Minibinder design against bacterial deoxyribose-phosphate aldolase

The target was a bacterial deoxyribose-phosphate aldolase.

Target sequence: MLKLESFIDHTLLKPETTSNDIRKLCKEAREYNFRTVCINPSYIELAVSELKNTDVAVGTVCGFPLGATRTEIKVYEAETAENSGASEIDMVANIGAIKEGAFELVKKDIARVRRALVGSTVLKVILECALLDDEEIESAAKIVADCGADFVKTSTGFFGGATLHHVSLLFNTVGKKTGIKAAGGIRDVKTVLAMIEAGASRIGTSSAVSIMEEYRNRSNNAGS

Starting binder sequence: MSEAEEETSDYLHLLMFYNDGIHNGKLSEEEKEELIEEIKEFIETVTNEEKKKRAKNILKDLQ

A model of the two together, with the target as the first chain:
Amino acid sequence: MLKLESFIDHTLLKPETTSNDIRKLCKEAREYNFRTVCINPSYIELAVSELKNTDVAVGTVCGFPLGATRTEIKVYEAETAENSGASEIDMVANIGAIKEGAFELVKKDIARVRRALVGSTVLKVILECALLDDEEIESAAKIVADCGADFVKTSTGFFGGATLHHVSLLFNTVGKKTGIKAAGGIRDVKTVLAMIEAGASRIGTSSAVSIMEEYRNRSNNAGS
Amino acid sequence: MSEAEEETSDYLHLLMFYNDGIHNGKLSEEEKEELIEEIKEFIETVTNEEKKKRAKNILKDLQ
């Protein structure tokens, strides 16, 4: 009954990633039946082609990793990604705006991207929690939820990773309405299950294959 | 497996079932009914108050 693979966004966002790396990522994703692959926008069409006739969705990023580009550029990036076949989009919020309490700008930025996408396209908003204090996280997460994003996401993976504290805080702030995606530095089953217990409903990881192999071994040994 | 470990395992099962259904769009009416019954059973036996509170909140959301 428990399908851990359905919680996993199989991720490869390193700048040196090649098309052969993406083909391997997609092969692994269809073999394990992960929820998505999460890749940089220049690989969307390749991923769509590789995952054709499978249940695996193509996810990408927007304004990544800094969140500091203009809102109209994030909108254009998101629209282009959707038109190219991405069905899930992880945008980065304007982190500097969060830090200075410019919450109308934070809200406008997210709302414009949400509005530019069809309702069925999953929008996740990355806060980069390692750069924020708890009050900044709470305030930004409420805005993410109010804008109709499907998930709030802890981290890009470039500036620190998810912690149990951050996931618990996000869950207690918005977790009834909005999914929580934990990402960054998640490399084993124990951590994945702890993040889910803390409230995560999506896991972003580049270690998904080793996690699934460990998970299936635990399940087999528990059944023996 | 200790009672605490079994309780945690049961709790994780409920969370994964619920979260997959709500946020990943997989919960049929039959699965929803199954989840409701499992949550009710968990609530009757759970000793951890935080887990009990979360389980009650999930049940309320589903009904």

Every structure and outcome described here was computed, and none was measured.

1. The first mutant carried Phe17Trp in the binder's first helix. The starting design had no reliable placement on the target, so Phe17 had no assignable partners. Predicted binding was essentially unchanged, and the starting design remained the incumbent. With the larger ring, the placement was still uncertain.

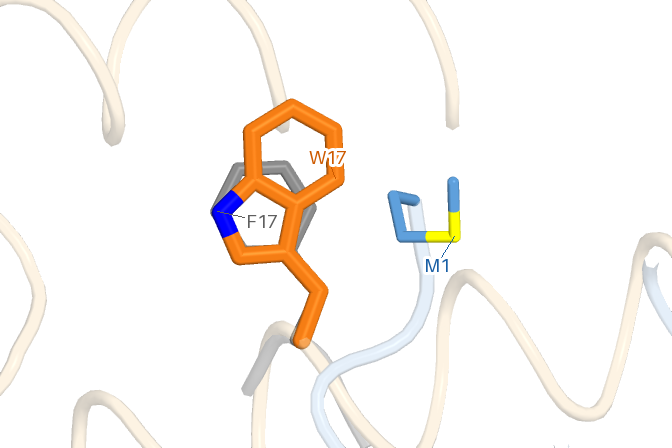
Binder replacement Phe17Trp is shown with target Met1, with the old side chain in gray, the new one in orange and the target in blue. Only one of the repeated predictions is pictured each time, with dashes for its possible hydrogen bonds; the discussion ignores those that don't recur across predictions.

2. Met16Trp/Arg54Leu altered the binder's first and third helices together, at positions whose contacts were likewise unknown. The mutant ranked worse. It found no dependable binding mode either, and the loss could not be assigned to one replacement.

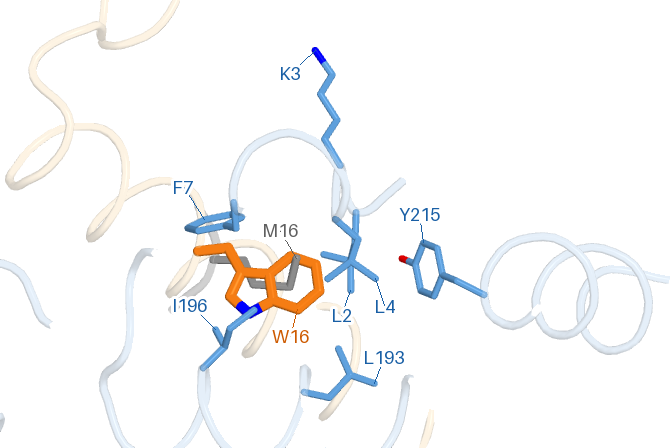
Binder replacement Met16Trp is shown with target residues including Leu2, Leu4, Phe7 and Ile196.

3. Leu15Ala shortened a first-helix leucine that had no established partners. The replacement was predicted to diminish binding. The complex remained unresolved, although lost hydrophobic surface was one possible cause.

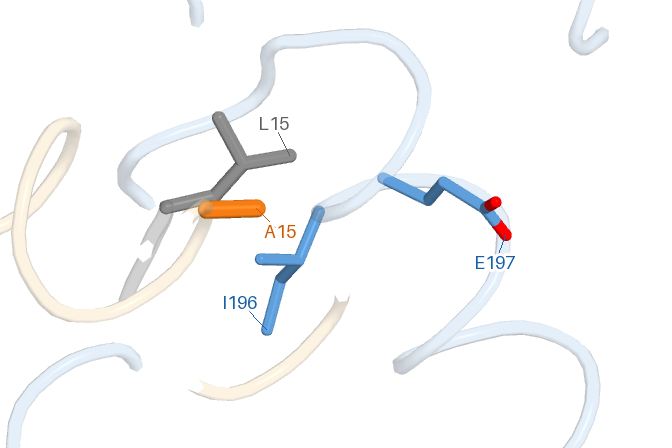
Binder replacement Leu15Ala appears with target Ile196 and Glu197.

4. Tyr11Arg exchanged a first-helix aromatic residue, its contacts undefined, for a positively charged one. Predicted binding was weaker. The binder still lacked a settled position, so no contact explained the result.

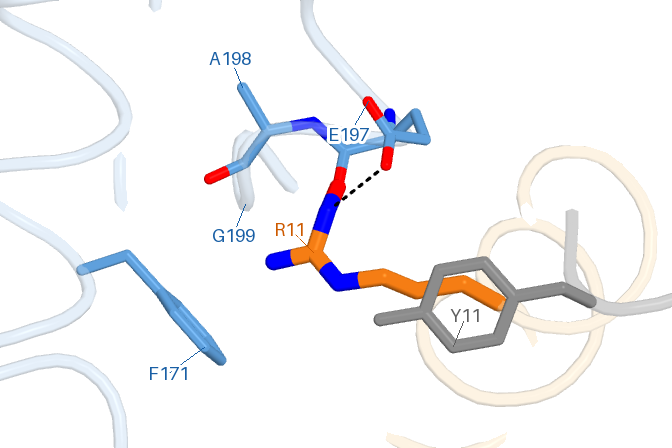
Binder replacement Tyr11Arg is drawn with target Phe171, Glu197, Ala198 and Gly199.

5. Leu15Tyr put a larger, aromatic side chain in place of binder Leu15, whose partners were still undetermined. This mutant ranked worse than the starting design and was not placed reliably. Since both alanine and tyrosine lost ground, the position may have suited leucine's intermediate size and aliphatic shape.

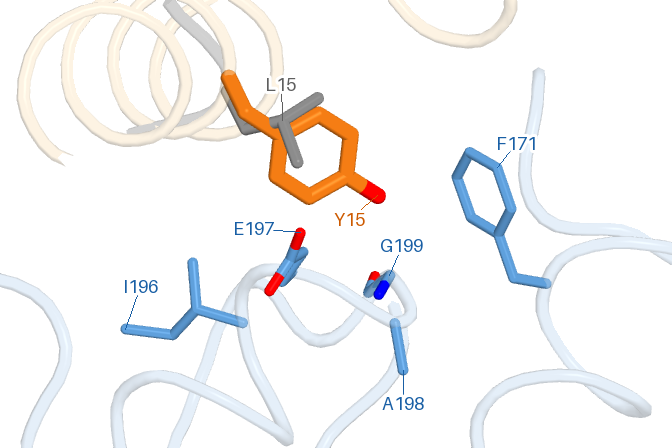
Binder replacement Leu15Tyr is shown with target residues including Phe171, Ile196 and Glu197.

6. His23Phe/Asn57Asp changed one residue in the first helix and one in the third, neither with definable contacts. The modelled interface improved greatly, and the mutant became the incumbent. The binder now had a defined position, with Phe23 resting against target Phe151, Thr178, Gly179 and Ser201, while Asp57 made no persistent contact. A nonpolar ring probably suited this aromatic patch better than the more polar histidine, although neither replacement was tested alone.

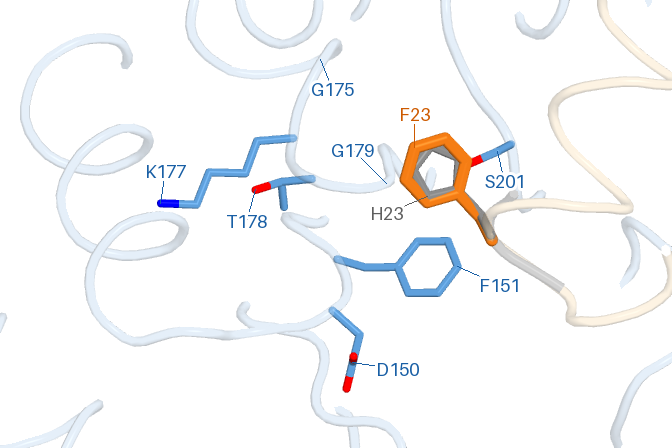
Binder replacement His23Phe appears with target residues including Phe151, Thr178, Gly179 and Ser201.

7. Phe17Leu removed a first-helix ring that had no lasting contact with the target. The change was expected to reduce affinity and was not kept. Leu17 did not engage the target either, and binder Lys26 stopped packing against target Arg35. The ring may have supported the binder's own fold, but the contacts offered no direct explanation.

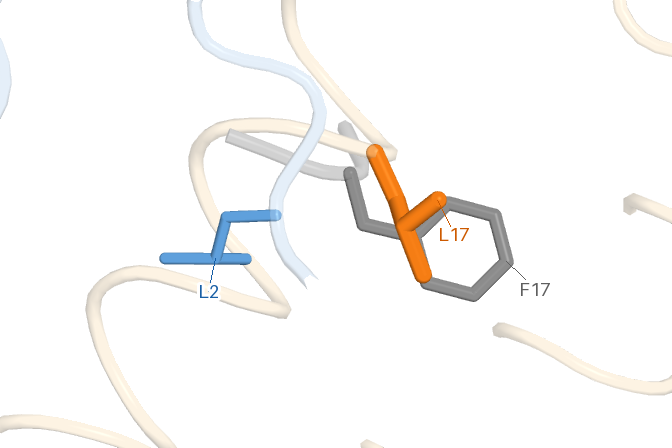
Binder replacement Phe17Leu is drawn with target Leu2.

8. Thr8Arg replaced a first-helix threonine that only grazed target Glu197. Predicted binding was stronger, and the replacement was carried forward. Arg8 lay against Glu197 and formed a salt bridge with it, suggesting that a long, positive side chain could engage a carboxylate that threonine hardly reached. Binder Lys26 also lost its contact with target Arg35, which may have relieved repulsion between their positive charges.

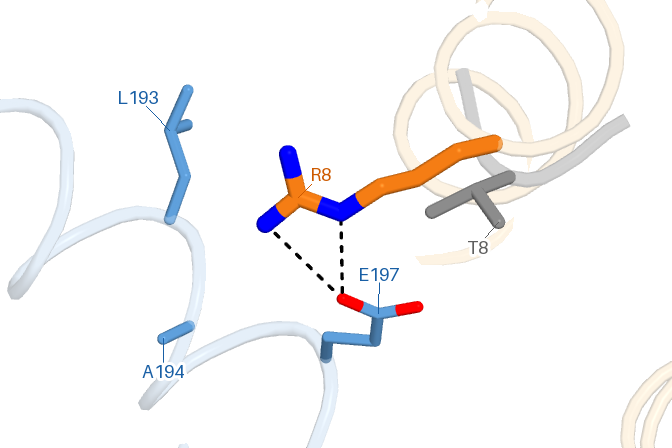
Binder replacement Thr8Arg is shown with target Leu193, Ala194 and Glu197.

9. Asp20Asn/Asn24His changed two polar residues of the first helix. Asp20 had packed against target Phe7 and formed a salt bridge with target Arg35. Asn24 had hydrogen-bonded to target Arg202, to the backbone of target Ser6 and Ser201, and through its own backbone to Arg35. The mutant ranked far worse. Asn20 stayed against Phe7 but traded the salt bridge for hydrogen bonds to Ser6 and Arg35. His24 lost the Ser6 bond, kept the others and leaned on both arginines. Lost charge pairing, added bulk or both could have been responsible.

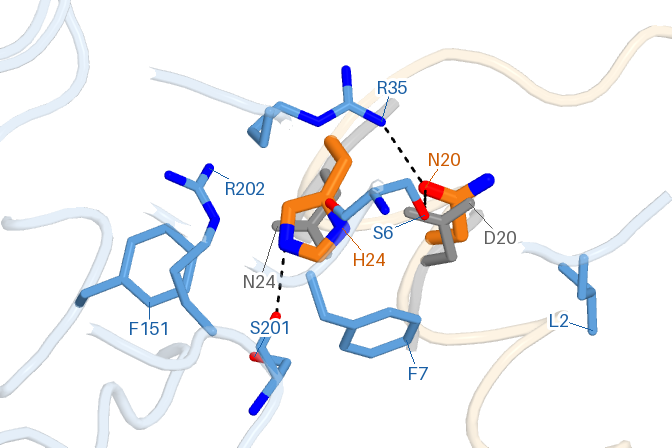
Binder replacements Asp20Asn/Asn24His appear with target residues including Ser6, Phe7, Arg35, Ser201 and Arg202.

10. Phe17Leu was tried again, now in the incumbent carrying Arg8, where Phe17 lightly brushed target Leu2. The modelled interface deteriorated. Leu17 had no consistent target partner. Because leucine had also done worse when the ring had no steady contact to lose, an indirect structural role for Phe17 seemed plausible.

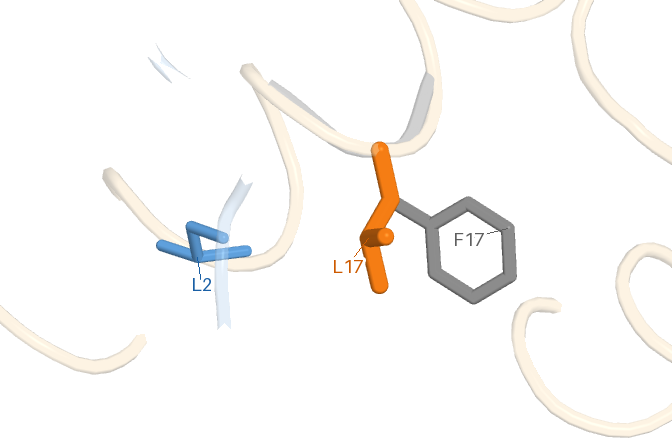
Binder replacement Phe17Leu is shown with target Leu2.

11. Asn19Gln added a methylene group to a first-helix side chain that sat against target Phe7 and Ser201. It was predicted to boost binding, and this mutant became the incumbent. Gln19 preserved that packing and gained hydrogen bonds to the backbone of target Ile196 and Ala200. The extra length apparently brought the same amide group within reach of the target's main chain.

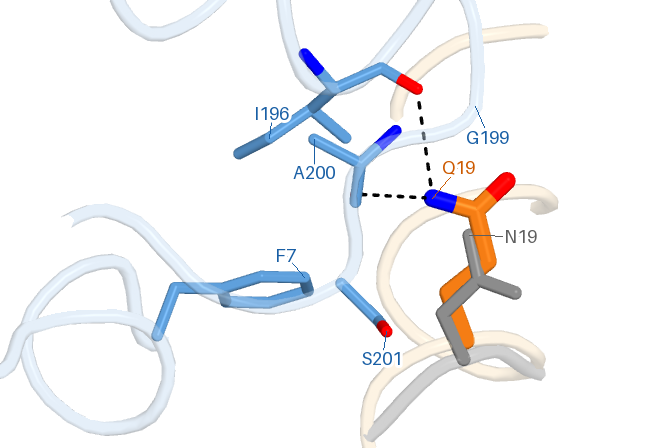
Binder replacement Asn19Gln is drawn with target Phe7, Ile196, Gly199, Ala200 and Ser201.

12. Gln19Ile put a branched, nonpolar residue in place of the glutamine that touched target Phe7 and Ser201 and bonded to the backbone of Ile196 and Ala200. Predicted binding was much weaker. Ile19 retained the packing, but its side chain could form no hydrogen bonds. Packing alone seemed insufficient here, perhaps because it left polar backbone groups covered but without a partner.

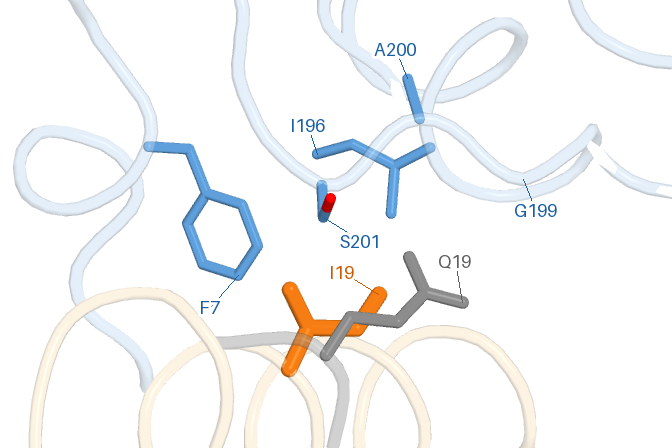
Binder replacement Gln19Ile appears with target Phe7, Ile196, Gly199, Ala200 and Ser201.

13. Arg8Ile replaced the binder arginine that lay against target Glu197 and paired with its charge. Against the incumbent, the mutant ranked worse. Ile8 held no stable contact with the target. Like the original threonine, isoleucine is short, branched and uncharged, which supported the inference that this position benefited from reach and positive charge.

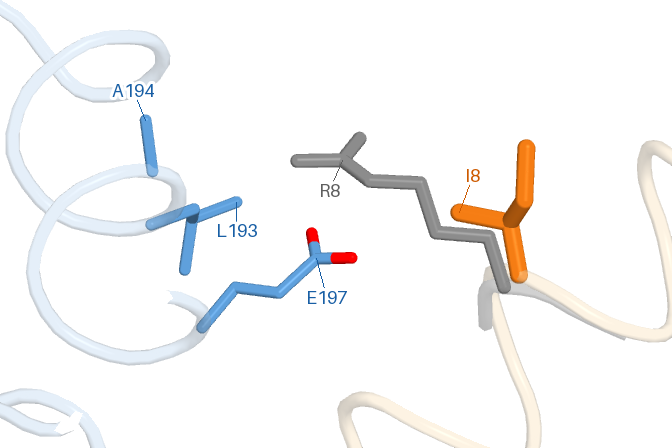
Binder replacement Arg8Ile is shown with target Leu193, Ala194 and Glu197.

14. Asn24His was next made alone. In the incumbent, Asn24 hydrogen-bonded to target Arg202 and the backbone of target Ser201, while its own backbone bonded to target Arg35. The replacement was expected to reduce affinity sharply. His24 kept the Arg202 and Ser201 bonds, reached the backbone of target Ser6 and packed against target Phe7 and Arg35. However, its backbone bond to Arg35 disappeared, as did the bond from binder Gln19 to target Ile196. The bulkier ring probably shifted the helix, and its added contacts did not compensate. Histidine could therefore have accounted for much of the loss in mutant 9, leaving the effect of Asp20Asn uncertain.

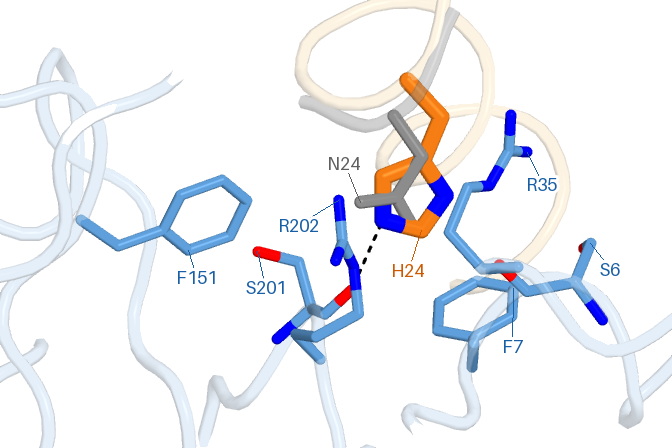
Binder replacement Asn24His is drawn with target Ser6, Phe7, Arg35, Phe151, Ser201 and Arg202.

15. Gln19Val/Asp20Val placed valines at adjacent first-helix positions. Gln19 had packed against target Phe7 and Ser201 and bonded to the backbone of Ile196 and Ala200. Asp20 had touched target Phe7, hydrogen-bonded to Ser6 and formed a salt bridge with Arg35. The modelled interface deteriorated severely. Val19 kept only the packing, Val20 merely skimmed Ser6 and Phe7, and binder Asn24 lost its bond to the Ser201 backbone. Disruption of this polar network was the likely cause, though each replacement's share was unknown.

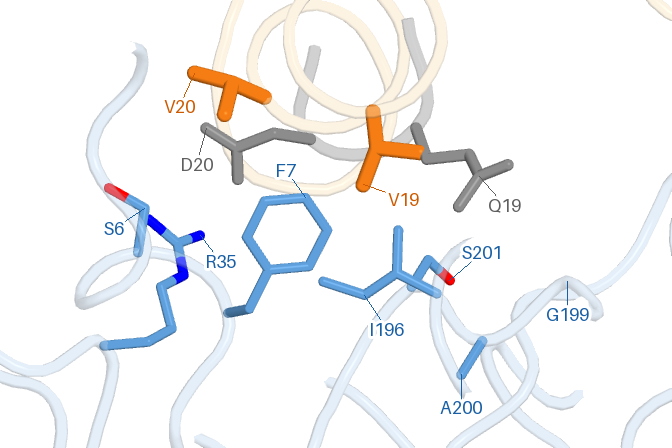
Binder replacements Gln19Val/Asp20Val appear with target residues including Ser6, Phe7, Arg35, Ile196, Ala200 and Ser201.

The best design overall was mutant 11, which carried Thr8Arg/Asn19Gln/His23Phe/Asn57Asp. It ranked far better than the starting design, and its interface was predicted with confidence.

Final binder sequence: MSEAEEERSDYLHLLMFYQDGIFNGKLSEEEKEELIEEIKEFIETVTNEEKKKRAKDILKDLQ

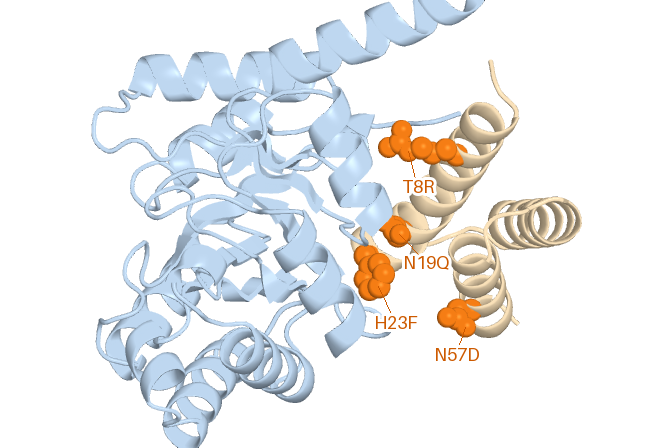
The whole final complex is shown with the target in pale blue, the binder in pale orange and the side chains that differ from the start as orange spheres.

The predictions favored a binder whose first helix combined hydrophobic packing with closely fitted polar groups. In the final model, binder Met16 lay against target Leu2, Leu4, Phe7 and Ile196. Binder Tyr11, Leu12 and Leu15 packed around target Glu197, with Leu12 also reaching Leu193. Binder His13 met target Leu2, and Arg54, from the third helix, met target Phe171. The results argued against arginine at binder position 11, alanine or tyrosine at 15, and Met16Trp/Arg54Leu, although these were tried only before the binder had a defined placement. Leucine at 17 was also disfavored, despite that position's minimal target contact.

Above all, the predictions favored a long, positive side chain at binder position 8 for target Glu197, glutamine at 19 for the backbone of target Ile196 and Ala200, and a compact asparagine at 24 for target Arg35, Ser201 and Arg202. They also supported phenylalanine at 23 against target Phe151 and aspartate at 20 opposite target Arg35, though both positions were changed only in double mutants. The main things to avoid, on these predictions, were a short, uncharged residue at 8, nonpolar replacements at 19 or at 19 and 20 together, and the bulkier histidine at 24.